Client: What surface does this antibody Fv cover on its target, 6-carboxy-5,6,7,8-tetrahydropterin synthase from Verrucomicrobiota?

Consultant: A patch of helices and adjoining loops, mixing aromatic and charged side chains. All structures and binding effects here are computational predictions, with no experimental measurements behind them.

Client: The target is: MFTVTKEFRFEAAHALPHLPEGHKCRRLHGHSYKFRVEVDGELDERGFVIDYAEISAEVNPIVDYLDHKNLNDLFDFHTSAENLAKWIFDELSKTLAVSRIVLFETANTSVIYPAR

The starting design is: VH: EVQLQESGPSLVKPSQTLSLTCSVTGDSITESPWSWIRKFPGNKLEYMGYIDFRGHPYYHPSLKSRISITRDTSKNQYYLQLNSVTTEDTATYYCARPPQRYWGQGTSVTVSS VL: DIVLTQSPATLSVTPGDSVSLSCRASQSYLIVVHWYQQKSHESPRLLIKYDTELASGIPSRFSGSGSGTDFTLSINSVETEDFGMYFCQQSYLHQTTFGGGTKLEIK

Computed backbone of the complex, before any changes:
Amino acid sequence: MFTVTKEFRFEAAHALPHLPEGHKCRRLHGHSYKFRVEVDGELDERGFVIDYAEISAEVNPIVDYLDHKNLNDLFDFHTSAENLAKWIFDELSKTLAVSRIVLFETANTSVIYPAR
Amino acid sequence: EVQLQESGPSLVKPSQTLSLTCSVTGDSITESPWSWIRKFPGNKLEYMGYIDFRGHPYYHPSLKSRISITRDTSKNQYYLQLNSVTTEDTATYYCARPPQRYWGQGTSVTVSS
Amino acid sequence: DIVLTQSPATLSVTPGDSVSLSCRASQSYLIVVHWYQQKSHESPRLLIKYDTELASGIPSRFSGSGSGTDFTLSINSVETEDFGMYFCQQSYLHQTTFGGGTKLEIK
Repeated sequence: MFTVTKEFRFEAAHALPHLPEGHKCRRLHGHSYKFRVEVDGELDERGFVIDYAEISAEVNPIVDYLDHKNLNDLFDFHTSAENLAKWIFDELSKTLAVSRIVLFETANTSVIYPAR
Repeated sequence: EVQLQESGPSLVKPSQTLSLTCSVTGDSITESPWSWIRKFPGNKLEYMGYIDFRGHPYYHPSLKSRISITRDTSKNQYYLQLNSVTTEDTATYYCARPPQRYWGQGTSVTVSS
Repeated sequence: DIVLTQSPATLSVTPGDSVSLSCRASQSYLIVVHWYQQKSHESPRLLIKYDTELASGIPSRFSGSGSGTDFTLSINSVETEDFGMYFCQQSYLHQTTFGGGTKLEIK
């Protein structure tokens, strides 16, 4: 059993308007998002769990959808890191046997979905 | 400037399949999700499901066994198919673009013998 | 499933009255409520997004408030064009739920 990973980035803005008055995230702000796609599996005949190009082919349309957008224009739900990670996982799971998404809003804070 | 227009039959017999078309102008259906919503007599709204920007559908659990949402990107159209209809499926059917900023005019469908 | 309960079912008022329409959610965690108006023979129109944000082109007499499980649409000085149905809506990821609606009618 191996885990293959690949990281992707997008720039987006959002607000979390349900937060209390004075909370910095209530106002429109931006993030340099990074997320890691993890695929668990056994080696195939080629000696791969999955080709990195196959991962990119499925993930790139999602990156293009999110990139340079106001996420509040794309989604009706609160665009917390938890909800975004789950949304990305659900979208990828339609076409890729993704095992986990790790989403970073900052260099050192992240959300993993599903939890280990 | 985004416009949605529903089309299809106004009368369907019980046990048949309801098929509706949403024609979209002013935007490409490959760049947004697109939904179907219905309003019952008595002014109740039900979200039926949507097709995402990549062509993958998501359905309301109560309808999952008999609903299908598909698209034809060359015609810039997406479709609703609801199998095995009963009189309880009588409603006005809307296509809409989530977040529900744009709505079609709606099409009234009666299910009756 | 999140259930949205709107009250009252019908609200009869005279033009010039100020009114409040209630939407209650069955759970409180991180839901957002959007509000729509639907007049007879028309499609729904977005009024308020994200609990409180007035949608483009909507008159300032409409306002939204609330948090947790209790959300309110307020109309300050109802005009004759405001009569019709009002729906609240929430989405969580891929699922969307509408409230049962409030009919605003002339007294």

Consultant: Binder residues are marked HC or LC, for heavy or light chain; unmarked residues are the target's. Numbering runs sequentially along each chain.

Client: HC Pro98, in CDR-H3, has no stable target contact. True or false: HC Pro98Lys would outperform the starting design.

Consultant: True, it is predicted to, and becomes the current lead. The lysine makes no stable contact either, so the cause is unclear, though replacing proline may relax the loop.

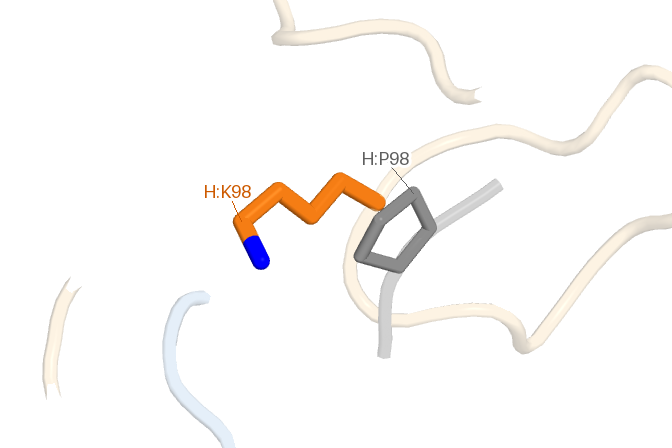
HC Pro98Lys, with the old side chain gray and the new orange; target residues, blue in close-ups, are too distant to appear. In every panel, a dashed line is a polar contact in that particular model; the text goes by what most predictions agree on, which may be fewer bonds.

Client: LC Thr52, in CDR-L2, also lacks a lasting contact. Would LC Thr52Val be a gain or a loss?

Consultant: Neither, by prediction, so the lead stays. Valine rests against Pro17, but LC Tyr50 loses a hydrogen bond to Asn72, perhaps offsetting that.

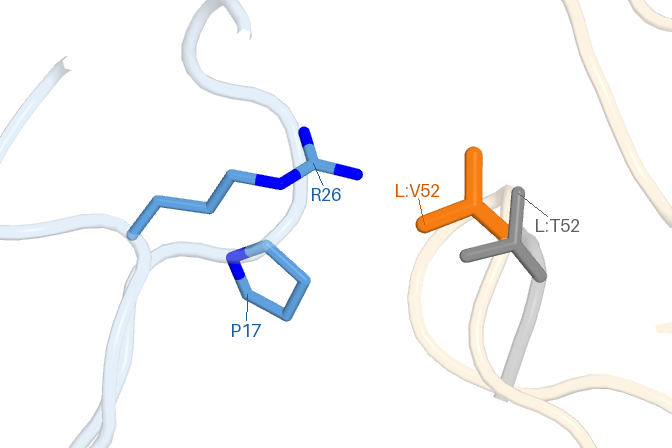
LC Thr52Val beside target Pro17 and Arg26.

Client: LC Tyr50 lies against Pro17, Asn72 and Asp76, hydrogen-bonding to Asn72 and the Phe75 and Phe77 backbone. LC Ser91 grazes Asp76 and Phe77. Would I regret ordering LC Tyr50Gln with LC Ser91His?

Consultant: Probably; predicted binding gets far worse, and no reliable pose emerges. Losing the ring or crowding the loop with histidine could each be responsible.

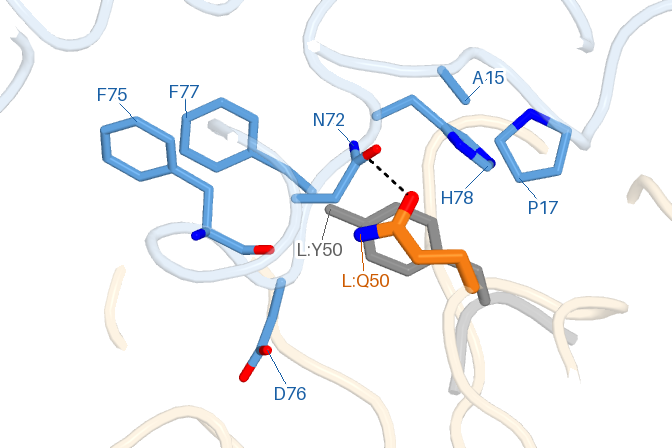
LC Tyr50Gln with target Pro17, Asn72 and Phe75 through His78.

Client: HC His56 sits against Lys94 and Thr95, and HC Arg101 forms a salt bridge with Asp76. Does binding get worse or better with HC His56Phe plus HC Arg101His?

Consultant: Most likely neither, in the models, so both are set aside. Phenylalanine keeps the same partners, while histidine gives up the bridge. Opposing effects could be cancelling.

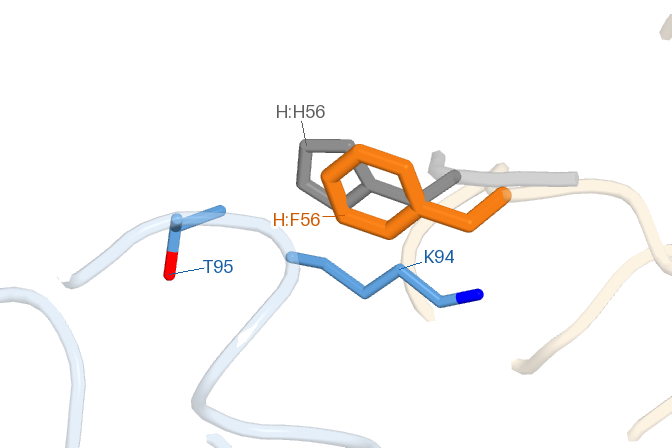
HC His56Phe beside target Lys94 and Thr95.

Client: LC Leu93, in CDR-L3, nestles against Phe77, Lys86 and Trp87. True or false: LC Leu93Glu would outperform the current lead.

Consultant: False, it is expected to underperform. Glutamate only brushes Lys86. A charge seems a poor substitute for leucine beside two aromatic rings.

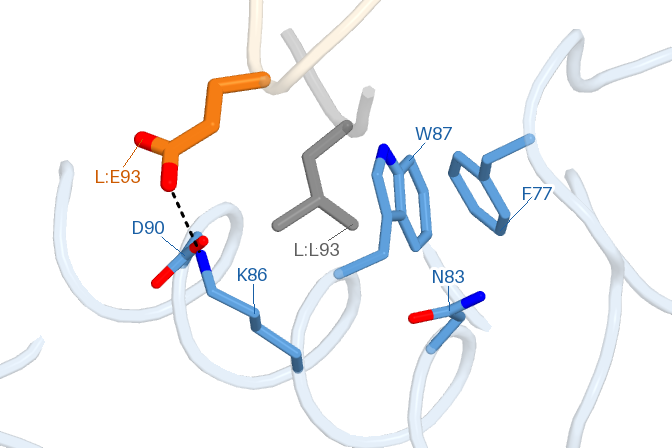
LC Leu93Glu with target Phe77, Asn83, Lys86, Trp87 and Asp90.

Client: HC Tyr58 hydrogen-bonds to Glu91 and leans on Lys94. Would HC Tyr58Asn, together with that same LC Leu93Glu, be a gain or a loss?

Consultant: Neither one, as computed, and the lead stands. Both new residues lack stable contacts. HC Arg54 gains a hydrogen bond to Thr95 and LC Ser91 one to Asp76, which may compensate, but the tie is hard to explain.

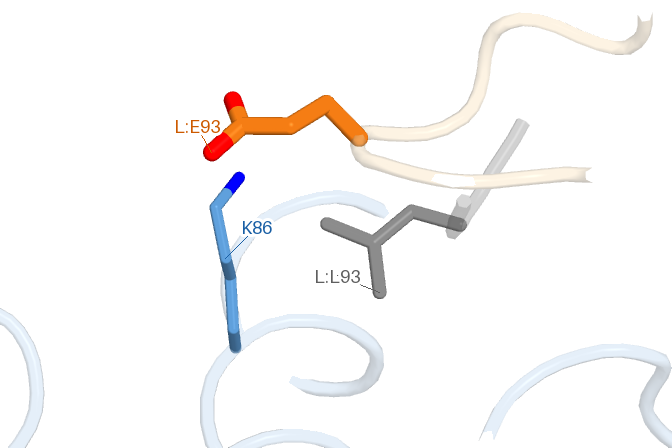
LC Leu93Glu near target Lys86, with the old binder laid onto the new pose.

Client: LC Leu30, in CDR-L1, hardly reaches His78, and LC Asp51 has no steady partner. Would I regret LC Leu30Asp with LC Asp51Gln?

Consultant: No, predicted binding improves, and both join the lead. Aspartate hydrogen-bonds to His78 and Asn83, while glutamine has no steady partner in this model. A polar group plausibly suits those neighbors, but neither mutation is tested alone.

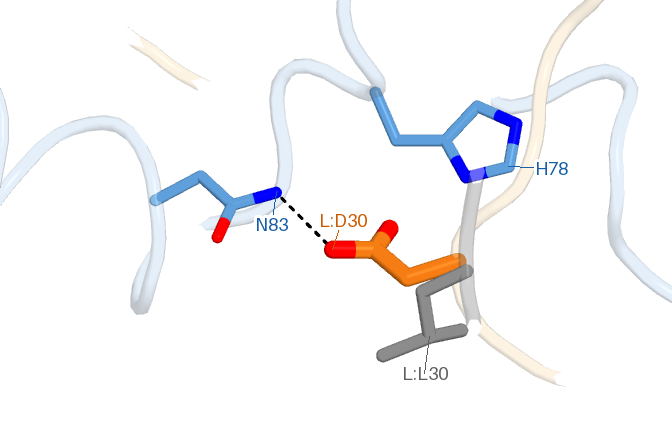
LC Leu30Asp with target His78 and Asn83.

Client: HC His56 now rests on Lys94, and LC Val32 on His78. Is binding worse or better with HC His56Phe plus LC Val32Ala?

Consultant: Better, the prediction says, so both are carried forward. Phenylalanine covers Lys94 and Thr95, alanine meets Phe77 and His78, and HC Arg101 gains a bridge to Asp73. The smaller alanine may let the target loop settle closer, though the credit can't be divided.

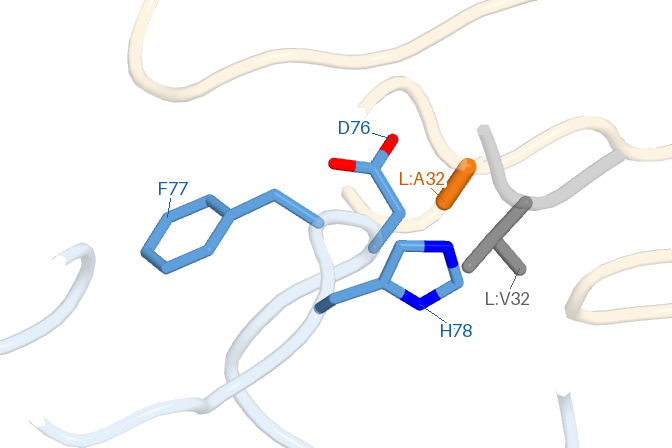
LC Val32Ala with target Asp76, Phe77 and His78.

Client: HC Asp52 sits near Glu91, a like charge. True or false: HC Asp52Asn would outperform the current lead.

Consultant: False, the two are predicted to tie, so aspartate stays. Asparagine removes the charge and hydrogen-bonds to Glu91. Perhaps the repulsion costs little, or hydrogen bonds lost elsewhere offset the relief.

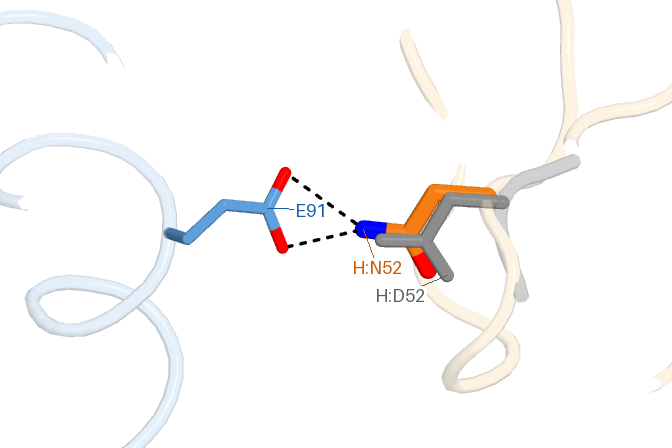
HC Asp52Asn beside target Glu91.

Client: HC Phe53 lies against Ile62, Tyr65 and Trp87. LC His34 contacts Asp76 and hydrogen-bonds to its backbone. Would HC Phe53Met with LC His34Asn be a gain or a loss?

Consultant: A predicted loss. Asparagine still bonds to Asp76, but methionine keeps only Tyr65, and HC Arg54 and HC Tyr58 lose links to Glu91. That hydrophobic patch may need a ring, although either mutation could contribute.

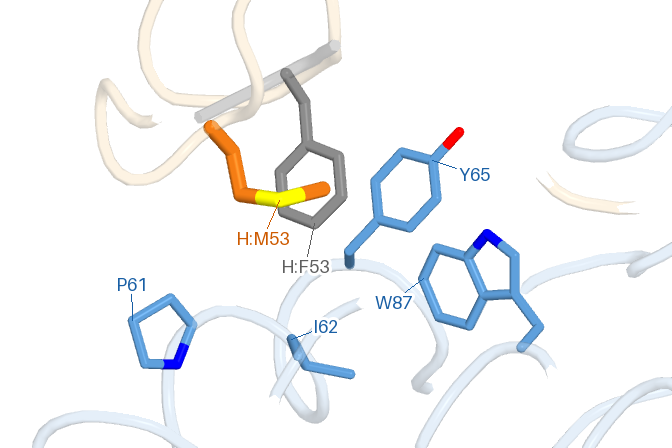
HC Phe53Met with target Pro61, Ile62, Tyr65 and Trp87.

Client: HC Ser32, in CDR-H1, has no consistent contact. Would I regret HC Ser32Gly?

Consultant: Not really; modelled binding is unchanged, as is the lead. Glycine just skims Tyr65, suggesting a peripheral position.

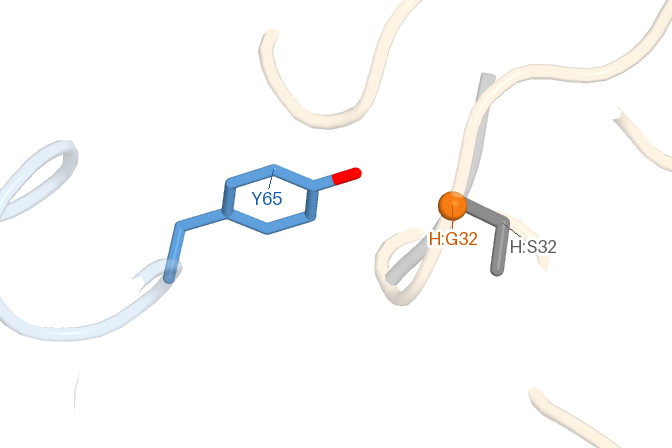
HC Ser32Gly near target Tyr65.

Client: LC Tyr50 now spans Pro17, Asn72, Asp76 and His78, bonding to the Asn72 and Phe75 backbone. LC Gln51 hydrogen-bonds to His78. Worse or better with LC Tyr50Ser plus LC Gln51Asn?

Consultant: Worse, going by the prediction. Serine retains only Pro17, and asparagine lies against His18 instead of bonding to His78. Both seem too short to preserve the network.

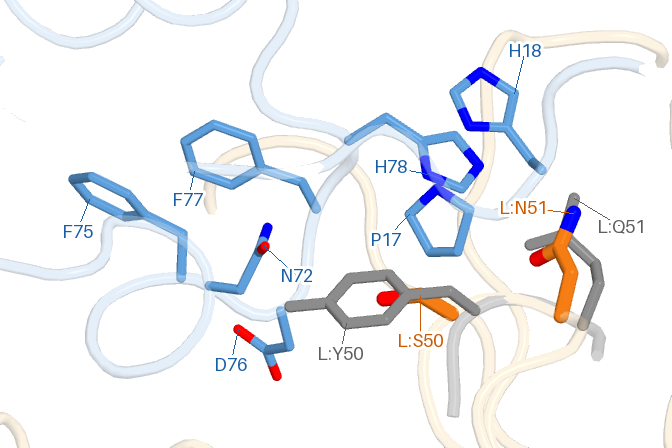
LC Tyr50Ser and LC Gln51Asn with target Pro17, His18, Asn72 and Phe75 through His78.

Client: HC Glu31 makes glancing contact with Tyr65. True or false: HC Glu31Ser would outperform the current lead.

Consultant: False, a tie is expected, and the lead holds. Serine's contact is equally faint, so this side chain probably matters little. HC Arg101 loses its Asp73 bridge without evident cost.

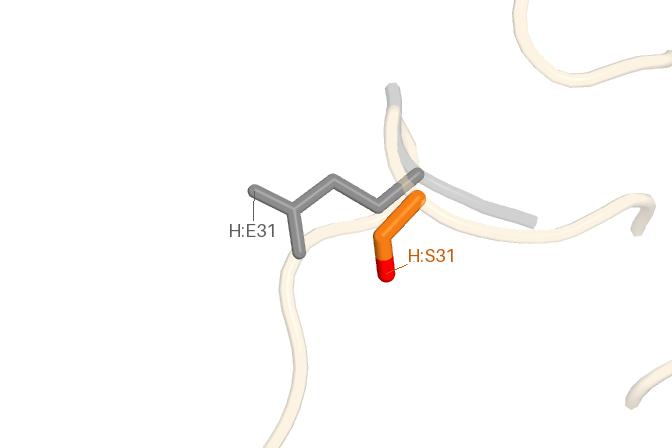
HC Glu31Ser, with no target residue near enough to draw.

Client: HC Tyr58 still engages Glu91 and Lys94, and HC Arg101 pairs with Asp73. Would HC Tyr58Phe with HC Arg101Phe be a gain or a loss?

Consultant: A loss, as modelled. Neither phenylalanine holds a contact, having no hydroxyl or charge to offer those acids. Yet each position changes in an earlier tied design, so neither original residue looks indispensable.

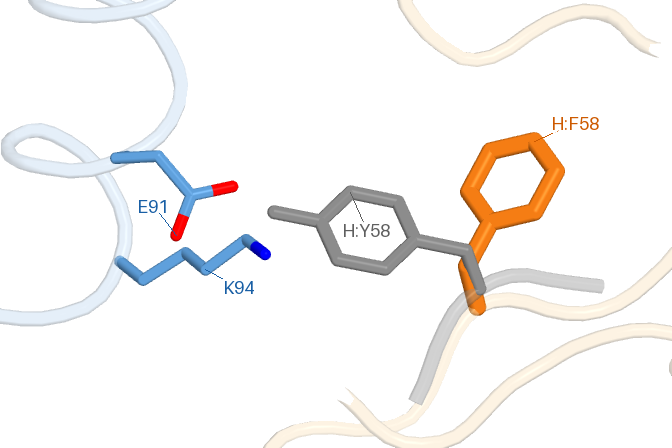
HC Tyr58Phe with target Glu91 and Lys94.

Client: LC Tyr92 only skirts Phe77 and Asn83. Would I regret LC Tyr92Lys?

Consultant: Probably; computed binding gets worse. Lysine still skirts Phe77, and the contacts offer little explanation. Tyrosine may help shape CDR-L3.

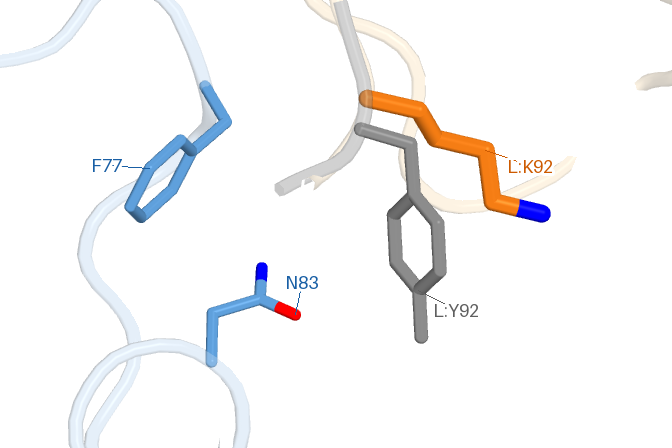
LC Tyr92Lys near target Phe77 and Asn83.

Client: HC Arg54 rests on Ile62 and holds Glu91 through a salt bridge and a backbone hydrogen bond. LC Gln51 bonds to His78. Worse or better with HC Arg54Lys plus LC Gln51Ser?

Consultant: Most likely worse, by prediction. Lysine only grazes Glu58, Ile62 and Glu91, and serine loses His78. Charge alone may not replace arginine's broad, multiply bonding tip, though the serine could share the blame.

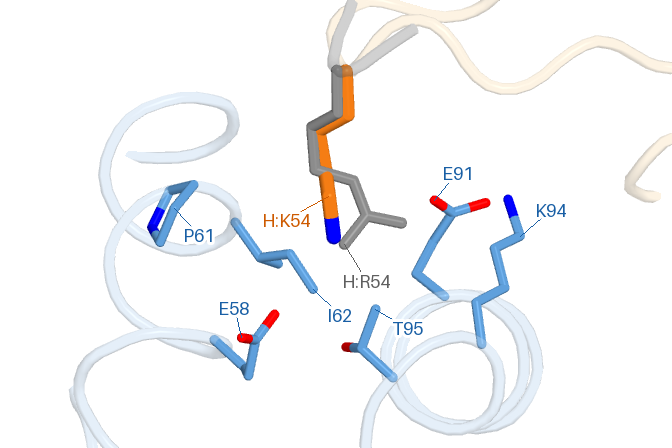
HC Arg54Lys with target Glu58, Pro61, Ile62, Glu91, Lys94 and Thr95.

Client: Which design is best overall?

Consultant: The one carrying HC His56Phe, HC Pro98Lys, LC Leu30Asp, LC Val32Ala and LC Asp51Gln. It is predicted to bind far better than the start, with a confidently modelled interface in which HC Lys98 now forms a salt bridge with Asp76.

Its sequence is: VH: EVQLQESGPSLVKPSQTLSLTCSVTGDSITESPWSWIRKFPGNKLEYMGYIDFRGFPYYHPSLKSRISITRDTSKNQYYLQLNSVTTEDTATYYCARKPQRYWGQGTSVTVSS VL: DIVLTQSPATLSVTPGDSVSLSCRASQSYDIAVHWYQQKSHESPRLLIKYQTELASGIPSRFSGSGSGTDFTLSINSVETEDFGMYFCQQSYLHQTTFGGGTKLEIK

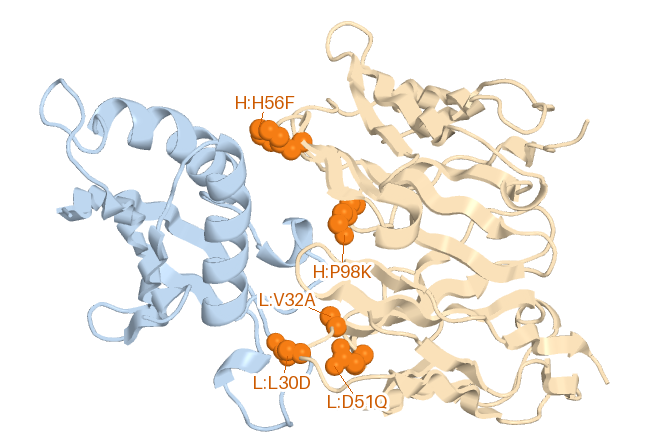
The final complex, with the target pale blue, the binder pale orange and side chains changed from the start as orange spheres.

Client: So what does this target want from a binder?

Consultant: Around Asn72 through His78, the predictions favor tyrosine at LC 50, small residues at LC 32 and LC 91, and hydrogen-bonding groups at LC 30 and LC 51 for Asn83 and His78. Nearby, lysine at HC 98 complements Asp76. The hydrophobic surface around Trp87 suits phenylalanine at HC 53 and leucine at LC 93. Glu91 suits arginine at HC 54, while Lys94 and Thr95 accommodate a ring at HC 56. Much of this rests on paired mutations, so individual preferences are inferred.

The predictions argue against shrinking LC Tyr50, trading HC Phe53 or HC Arg54 for slimmer side chains, replacing both HC Tyr58 and HC Arg101 with phenylalanine, or putting lysine at LC 92 or glutamate alone at LC 93.